The target was a bacterial four-helix bundle protein: MEYQDIDERTFKFSVRVIKMVLCLPNNVASWKIGGQVISSSTSINSNIVHARAGISKKDFVNHMRIALKEGKETKRWLEMIVAANLMNFKRLELLIKESNEIICILVTIIKKSIKSKY

The starting binder was a nanobody, numbered here sequentially along its chain: QVQLQESGGGLVQAGGSLRLSCAASGTIFSIFPMGWYRQAPGKERELVAGIILEGFTKYADSVKGRFTISRDNAKNTVYLQMNSLKPEDTAVYYCAVFVRLSETSSTAELYWGQGTQVTVSS

The predicted pose of the binder on its target:
Amino acid sequence: MEYQDIDERTFKFSVRVIKMVLCLPNNVASWKIGGQVISSSTSINSNIVHARAGISKKDFVNHMRIALKEGKETKRWLEMIVAANLMNFKRLELLIKESNEIICILVTIIKKSIKSKY
Amino acid sequence: QVQLQESGGGLVQAGGSLRLSCAASGTIFSIFPMGWYRQAPGKERELVAGIILEGFTKYADSVKGRFTISRDNAKNTVYLQMNSLKPEDTAVYYCAVFVRLSETSSTAELYWGQGTQVTVSS
Repeated sequence: MEYQDIDERTFKFSVRVIKMVLCLPNNVASWKIGGQVISSSTSINSNIVHARAGISKKDFVNHMRIALKEGKETKRWLEMIVAANLMNFKRLELLIKESNEIICILVTIIKKSIKSKY
Repeated sequence: QVQLQESGGGLVQAGGSLRLSCAASGTIFSIFPMGWYRQAPGKERELVAGIILEGFTKYADSVKGRFTISRDNAKNTVYLQMNSLKPEDTAVYYCAVFVRLSETSSTAELYWGQGTQVTVSS
């Protein structure tokens, strides 16, 4: 998978998370959880951008590992929104699926980068 | 350390307007989402308006069409323009913002302002 594809995909994912948060109930708990998932989802794309800007394999892998961590955190917040009944699973199903796909892509990129002999 | 400064509250006649401001200072990478809550005596704090980014806003039904939330990223400031004010809008208004201290961190901290009184007379 090319880096440009994951850059665009994670950016679009973040926009979808933002739109979802606007649909949460008007209570403090929803807004607090919404703020966390916006922060984690936007950090996925930010770390990929920083990984691309890095000049060493070590810098690239380090930023991609952070992006992976943020992907897993984002999935956890999305699942917590469903578990807390702040939004039903049907409305979040595709977004959760996309978070899983992004996680899998990041794992693959990291594995290929580690196997590369410099 | 992040500090919030709210301003723009006061006494106004029904039908009048006020503009609330909430400025964030300190070491800040980004501020979003941002919101205004209000609390009338004896009632729970309720969301009035929220903004994540320009074009991504939400409003309580009771204020739609009368209130506008906006932000100035260069000043780290969020505004609430309140038009056609009614006595029912009388409350303490609180700014609530999520602050990120690093571009690469998911950690966001929720900060509340001290509140500014808005009183709308008949």

The site ran along the target's helices and took in the loop from L24 to N27. The nanobody's CDR1, CDR2 and framework covered a largely nonpolar patch, including target I18, L22, V28, W31, G35 and I38, while CDR3 reached across to polar residues such as target S39, S43, H50 and E70. All structures and effects on binding described here were computed, not measured, and reflect how a structure prediction model judged the interface. Each candidate was built on the parent sequence, meaning the best nanobody so far.

The first candidate combined F32K and E103G. In CDR1, F32 had rested against target I38, and in CDR3, E103 had hydrogen-bonded to target H50. Our model suggested that the pair severely hindered recognition of the target, and it could not place the nanobody reliably. Either a charge beside a nonpolar residue or the lost hydrogen bond could have been responsible.

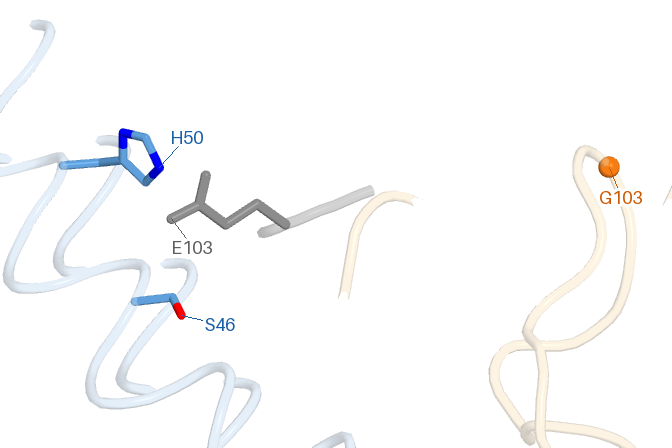
E103G near target S46 and H50, with the variant laid onto the parent's pose, the old side chain gray, the new one orange and target residues blue. In every panel, a dashed line is a polar contact in that particular model; some don't hold up in repeat predictions, and the text doesn't count them.

Next came S105R, at a CDR3 serine that only grazed target S43 and E70. One would expect this variant to bind about as tightly as the parent sequence, which was kept. The arginine merely brushed target E70, so the opposite charges apparently never formed a useful pair.

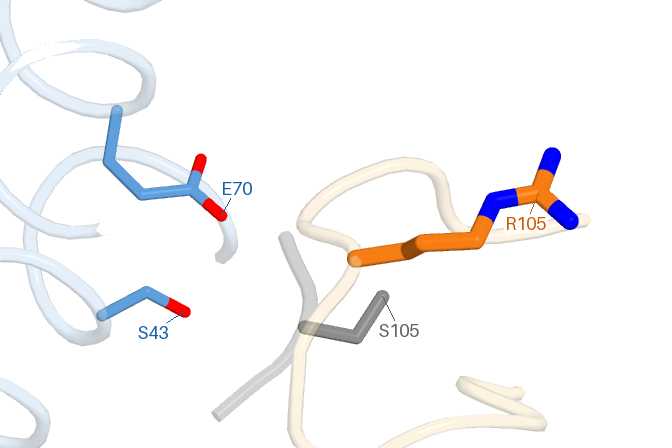
S105R with target S43 and E70.

I52V and S105D were tried together. I52, in CDR2, had leaned on target I18, L22 and I38, while S105 was peripheral. The predicted hold on the target was tighter, and this became the parent sequence. The smaller valine kept target I18 and I38 but gave up L22, and the aspartate found no lasting partner. These contacts did not explain the gain, and neither change was tested alone.

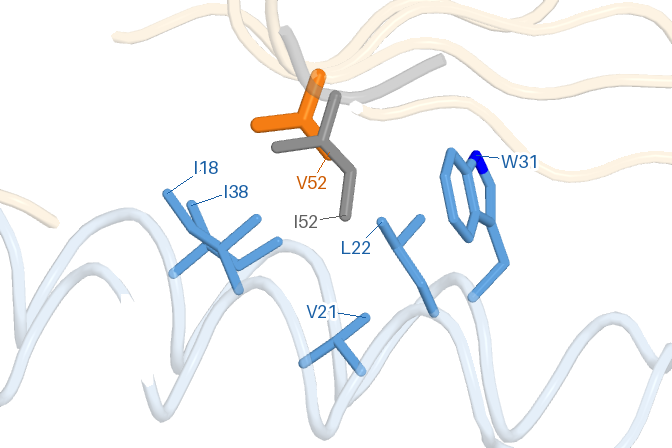
I52V among target I18, V21, L22, W31 and I38.

F98Y added a hydroxyl to a CDR3 ring that lay against target W31, K32 and G35. The model suggested that this hindered recognition, and it was dropped. Tyrosine kept those contacts and even hydrogen-bonded to the backbone of target K32. Perhaps that bond did not repay the cost of taking the hydroxyl out of water.

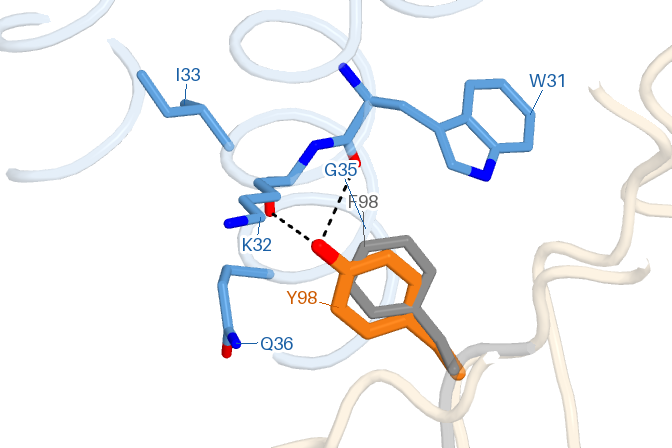
F98Y beside target W31, K32, G35 and Q36.

Another candidate paired G50R with D105S. G50, in CDR2, had lightly touched target W31, and D105 had no regular partner. One would expect much weaker binding than with the parent sequence, and no reliable complex emerged. Serine had already been tolerated at 105, so the likelier culprit was a long, charged arginine crowding a spot that had held only glycine.

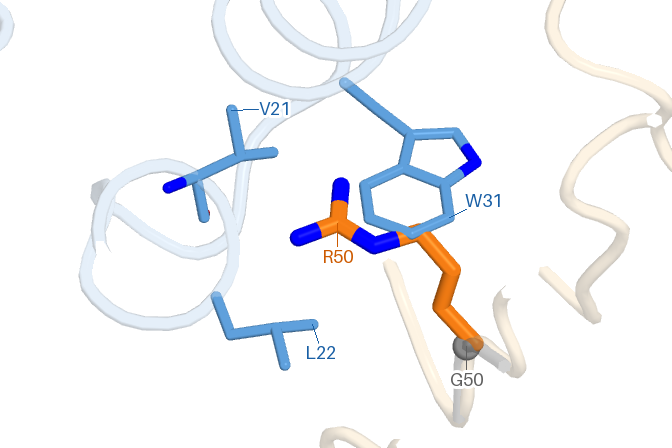
G50R near target V21, L22 and W31, with the variant laid onto the parent's pose.

F98L exchanged the ring lying on target W31, K32 and G35 for a branched side chain. The computed hold was far looser, with no dependable binding arrangement. Leucine is also hydrophobic, so shape probably mattered: a broad, flat ring can cover the helix surface exposed at a glycine in a way that leucine cannot.

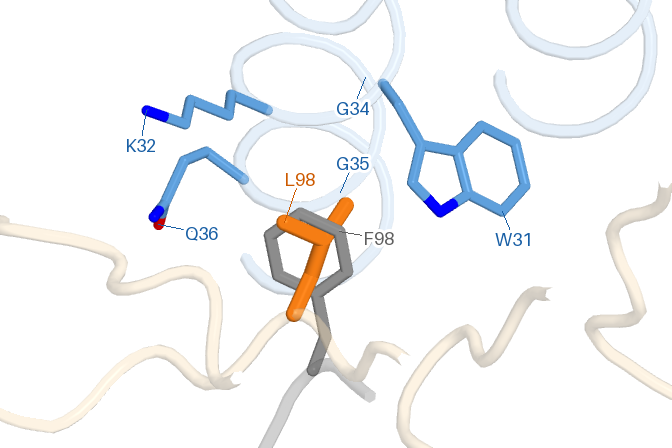
F98L near target W31, K32 and G35, with the variant laid onto the parent's pose.

P33M replaced a CDR1 proline that sat against target W31 and G35. The model indicated enhanced recognition, and the change was carried forward. Methionine kept both contacts and extended to target I38, plausibly filling nonpolar space that proline had left open. Elsewhere, binder F32 settled against target G35, R100 hydrogen-bonded to target T42, and T104 made a backbone hydrogen bond with target N47.

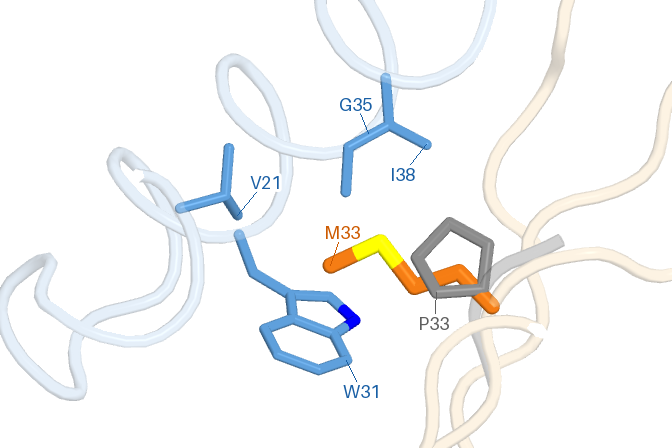
P33M among target V21, W31, G35 and I38.

G55D put an acid at a CDR2 position that made no consistent contact with the target. Expected binding matched that of the parent sequence, which stayed in place. The aspartate also stood clear of the target, presumably facing water, and a new contact between binder L53 and target I18 brought no evident benefit.

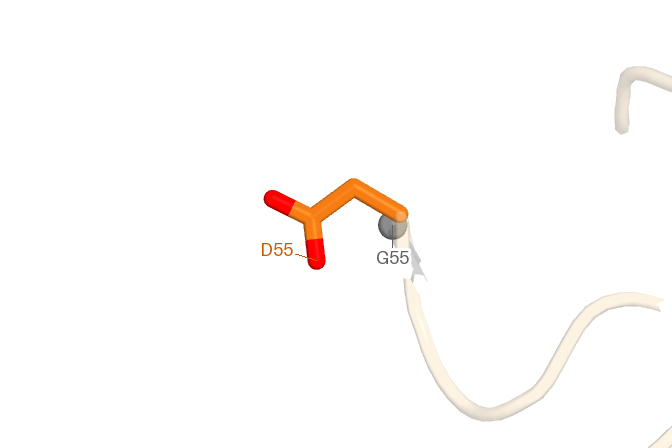
G55D, with no target residue close enough to be drawn.

M33E swapped the methionine touching target W31, G35 and I38 for an acid of similar length. The predicted effect was a much looser hold. Glutamate only skimmed target G35 and I38, and the framework shifted, with Y37 leaving target V28 and L47 no longer resting on target N26. A carboxylate was probably too costly to bury in this nonpolar patch.

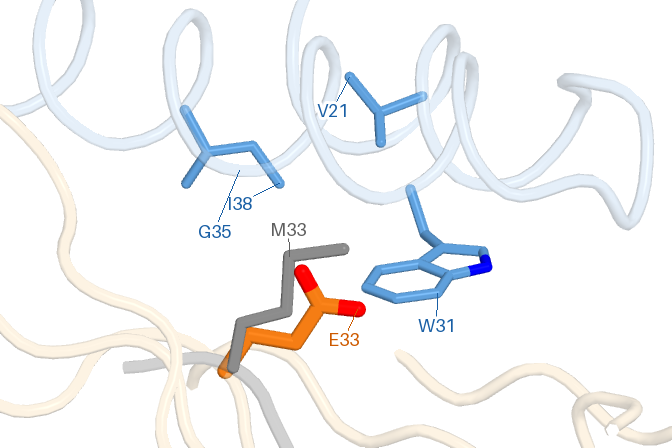
M33E with target V21, W31, G35 and I38.

M33A and F98D together altered two residues that shared target W31 and G35. Our model suggested that they greatly hindered recognition, and it found no convincing way to dock the nanobody. Alanine removed bulk and aspartate put a charge in place of a ring, which likely stripped the patch of its cover, though their shares could not be separated.

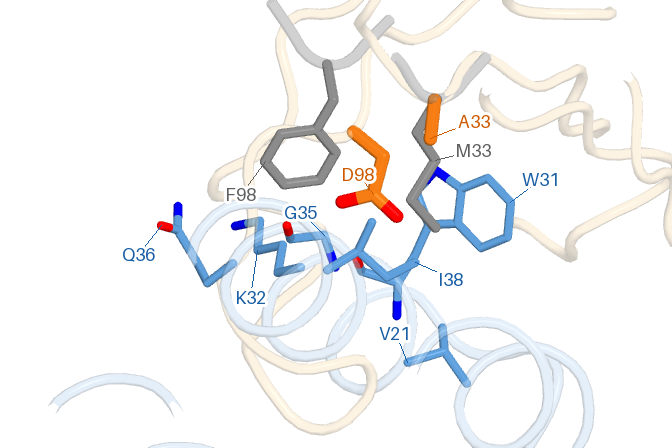
M33A and F98D near target W31, K32, G35 and I38, with the variant laid onto the parent's pose.

F32T was then combined with V52M. F32 had lain along target G35, I38 and S39, and V52 against target I18 and I38. One would expect this candidate to bind far more weakly than the parent sequence. Threonine retained only target S39, while methionine moved over to target V21 and L22. Both positions thus let go of target I38, a possible cause, and CDR3 lost its hydrogen bonds to target T42 and N47.

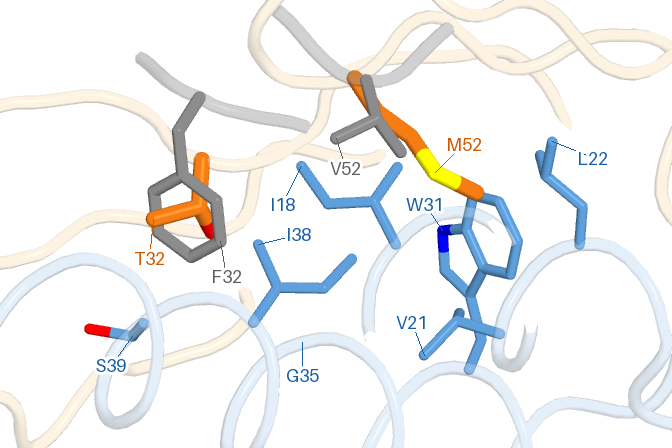
V52M and F32T with target I18, V21, L22, G35, I38 and S39.

A96Y and R100A both fell in CDR3, where A96 had just reached target W31 and R100 had hydrogen-bonded to target T42 and S43. The modelled hold was much looser, and the nanobody's placement became uncertain. Tyrosine may have crowded the tryptophan, and alanine could not replace arginine's hydrogen bonds. Either might have been enough.

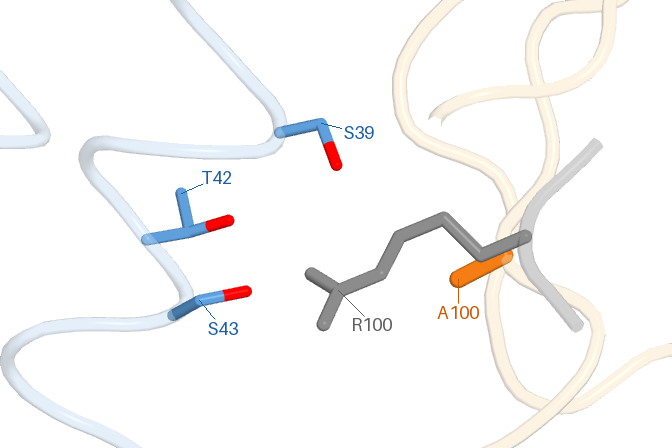
R100A with target S39, T42 and S43.

L110F enlarged a CDR3 leucine that rested on target K32. The model suggested essentially no effect on recognition, so the parent sequence was retained. Phenylalanine lay against the same lysine, and the extra nonpolar surface seemed to add nothing.

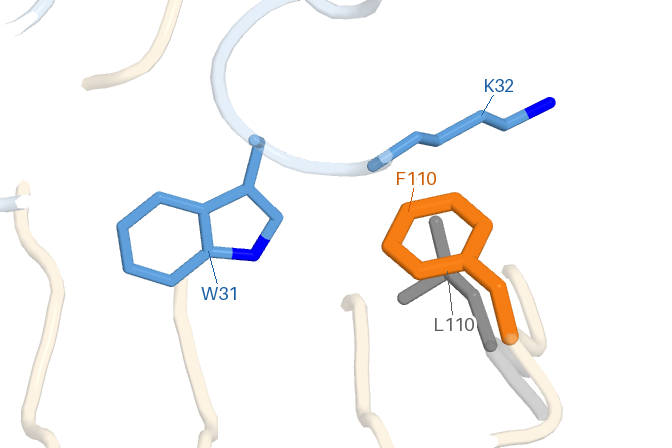
L110F beside target W31 and K32.

S106K changed a CDR3 serine that nestled against target S39 and S40, hydrogen-bonding through its backbone to target S39 and E70 and through its side chain to E70. One would expect far weaker binding than with the parent sequence. Lysine made only glancing contact with target K69, E70 and E73, and the loop's bonds to target T42 and N47 disappeared. It was probably too long for the serine's niche, despite the acids nearby.

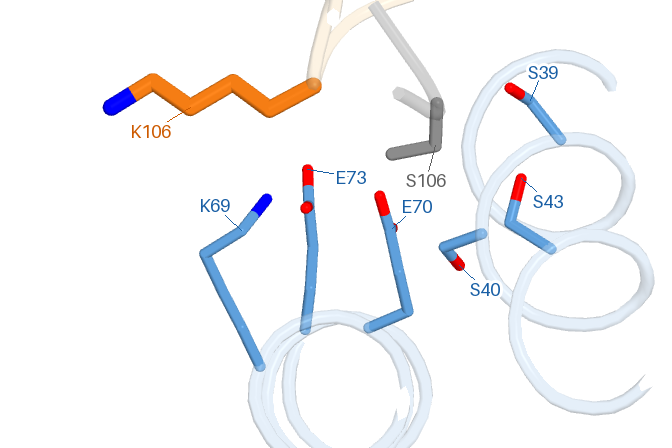
S106K among target S39, S40, K69, E70 and E73.

V52S put a small polar residue where valine met target I18 and I38. The predicted hold was far looser, and no trustworthy complex was found. Isoleucine and valine had both served here, which suggested that these target residues needed a nonpolar partner with more bulk than serine.

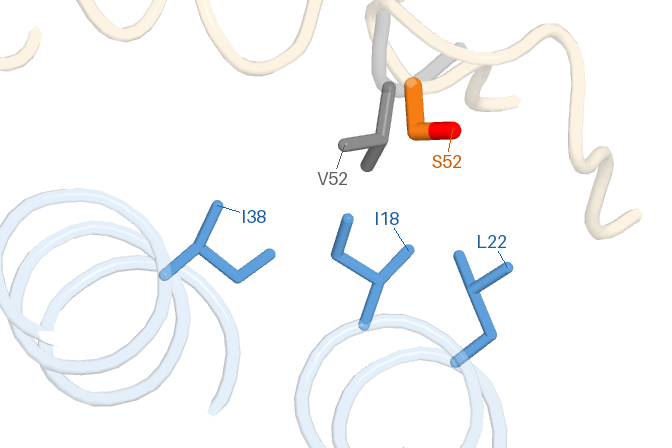
V52S with target I18, L22 and I38.

The binder's own G35, which lightly touched target W31, was changed in a candidate combining G35V with F98L. F98 had covered target W31, K32 and G35. Our model pointed to sharply reduced recognition. Valine did press against target W31, but leucine scarcely reached the ring's former partners, M33 left target G35, and Y37 left target W31. F98L had already fared badly alone, so valine's own effect was unclear beyond its failure to compensate.

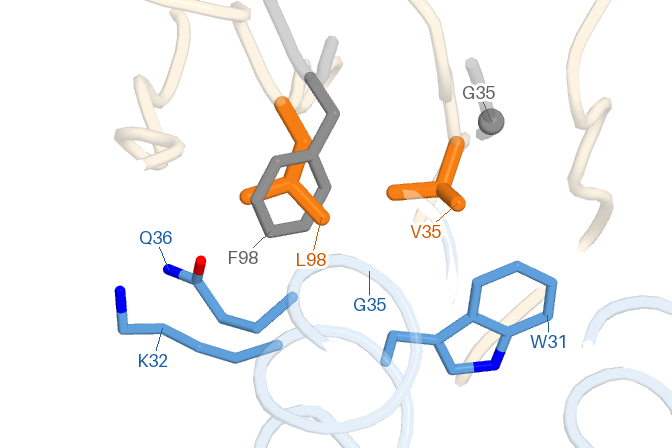
F98L and G35V with target W31, K32, G35 and Q36.

L101E and L110D turned two CDR3 leucines into acids. L101 had no persistent target contact, and L110 had leaned on target K32. One would expect this variant to bind more tightly, and it became the parent sequence. E101 stayed clear of the target, whereas D110 formed a salt bridge with target K32 and both touched and hydrogen-bonded to target W31. Binder A96 also closed on target W31, and R100 added hydrogen bonds to target S39. The contacts pointed to D110, which could engage lysine's charge as leucine and phenylalanine could not, but it was never tested without L101E.

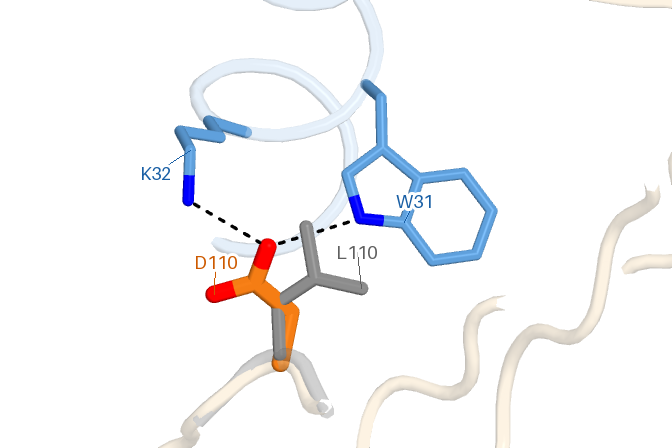
L110D beside target W31 and K32.

F32L and D110N altered the ring lying along target G35, I38 and S39 and the acid paired with target W31 and K32. The computed hold was much looser, and both changes were discarded. Leucine kept only target S39, while asparagine preserved the hydrogen bond to target W31 but lost the salt bridge. Framework Y37 and R45 also came away from target V28. The lost ring, the lost charge or both could have been to blame.

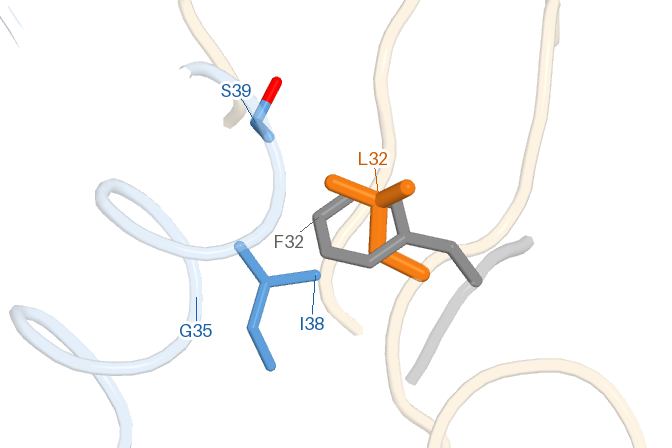
F32L with target G35, I38 and S39.

The best design carried P33M, I52V, L101E, S105D and L110D. It had a confidently modelled interface and was predicted to bind far better than the starting nanobody: QVQLQESGGGLVQAGGSLRLSCAASGTIFSIFMMGWYRQAPGKERELVAGIVLEGFTKYADSVKGRFTISRDNAKNTVYLQMNSLKPEDTAVYYCAVFVRESETDSTAEDYWGQGTQVTVSS

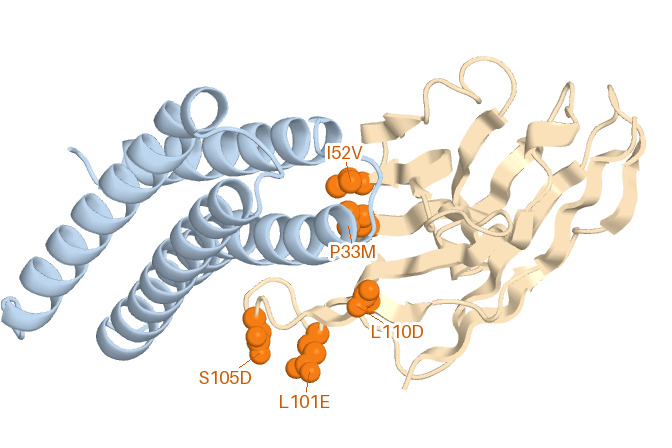
The whole final complex, with the target pale blue, the binder pale orange and side chains that differ from the start as orange spheres.

For this target, the predictions favored well-fitted nonpolar cover over W31, G35 and I38. On the binder, that meant phenylalanine at 98, methionine at 33 and a branched hydrophobic residue such as valine at 52. Phenylalanine at 32 also looked worth keeping, although it was only ever replaced alongside another change. Around this core, binder F56 covered target I18, K19 and L22, K58 and L47 hydrogen-bonded to the target's loop, and Y37, R45 and W112 met target V28.

On the polar side, the predictions favored a small serine at 106 near target S39 and E70, and they supported keeping arginine at 100 for target S39, T42 and S43 and an acid at 110 for target K32. Binder positions 55, 101 and 105 appeared more forgiving, even though D105 ended up near the like charge of target E70. They argued against a charge at 33, a small polar residue at 52, a long side chain at 106, and even close substitutes for phenylalanine at 98. Large side chains at 50 and 96, beside target W31, also looked risky, though that evidence came only from paired changes.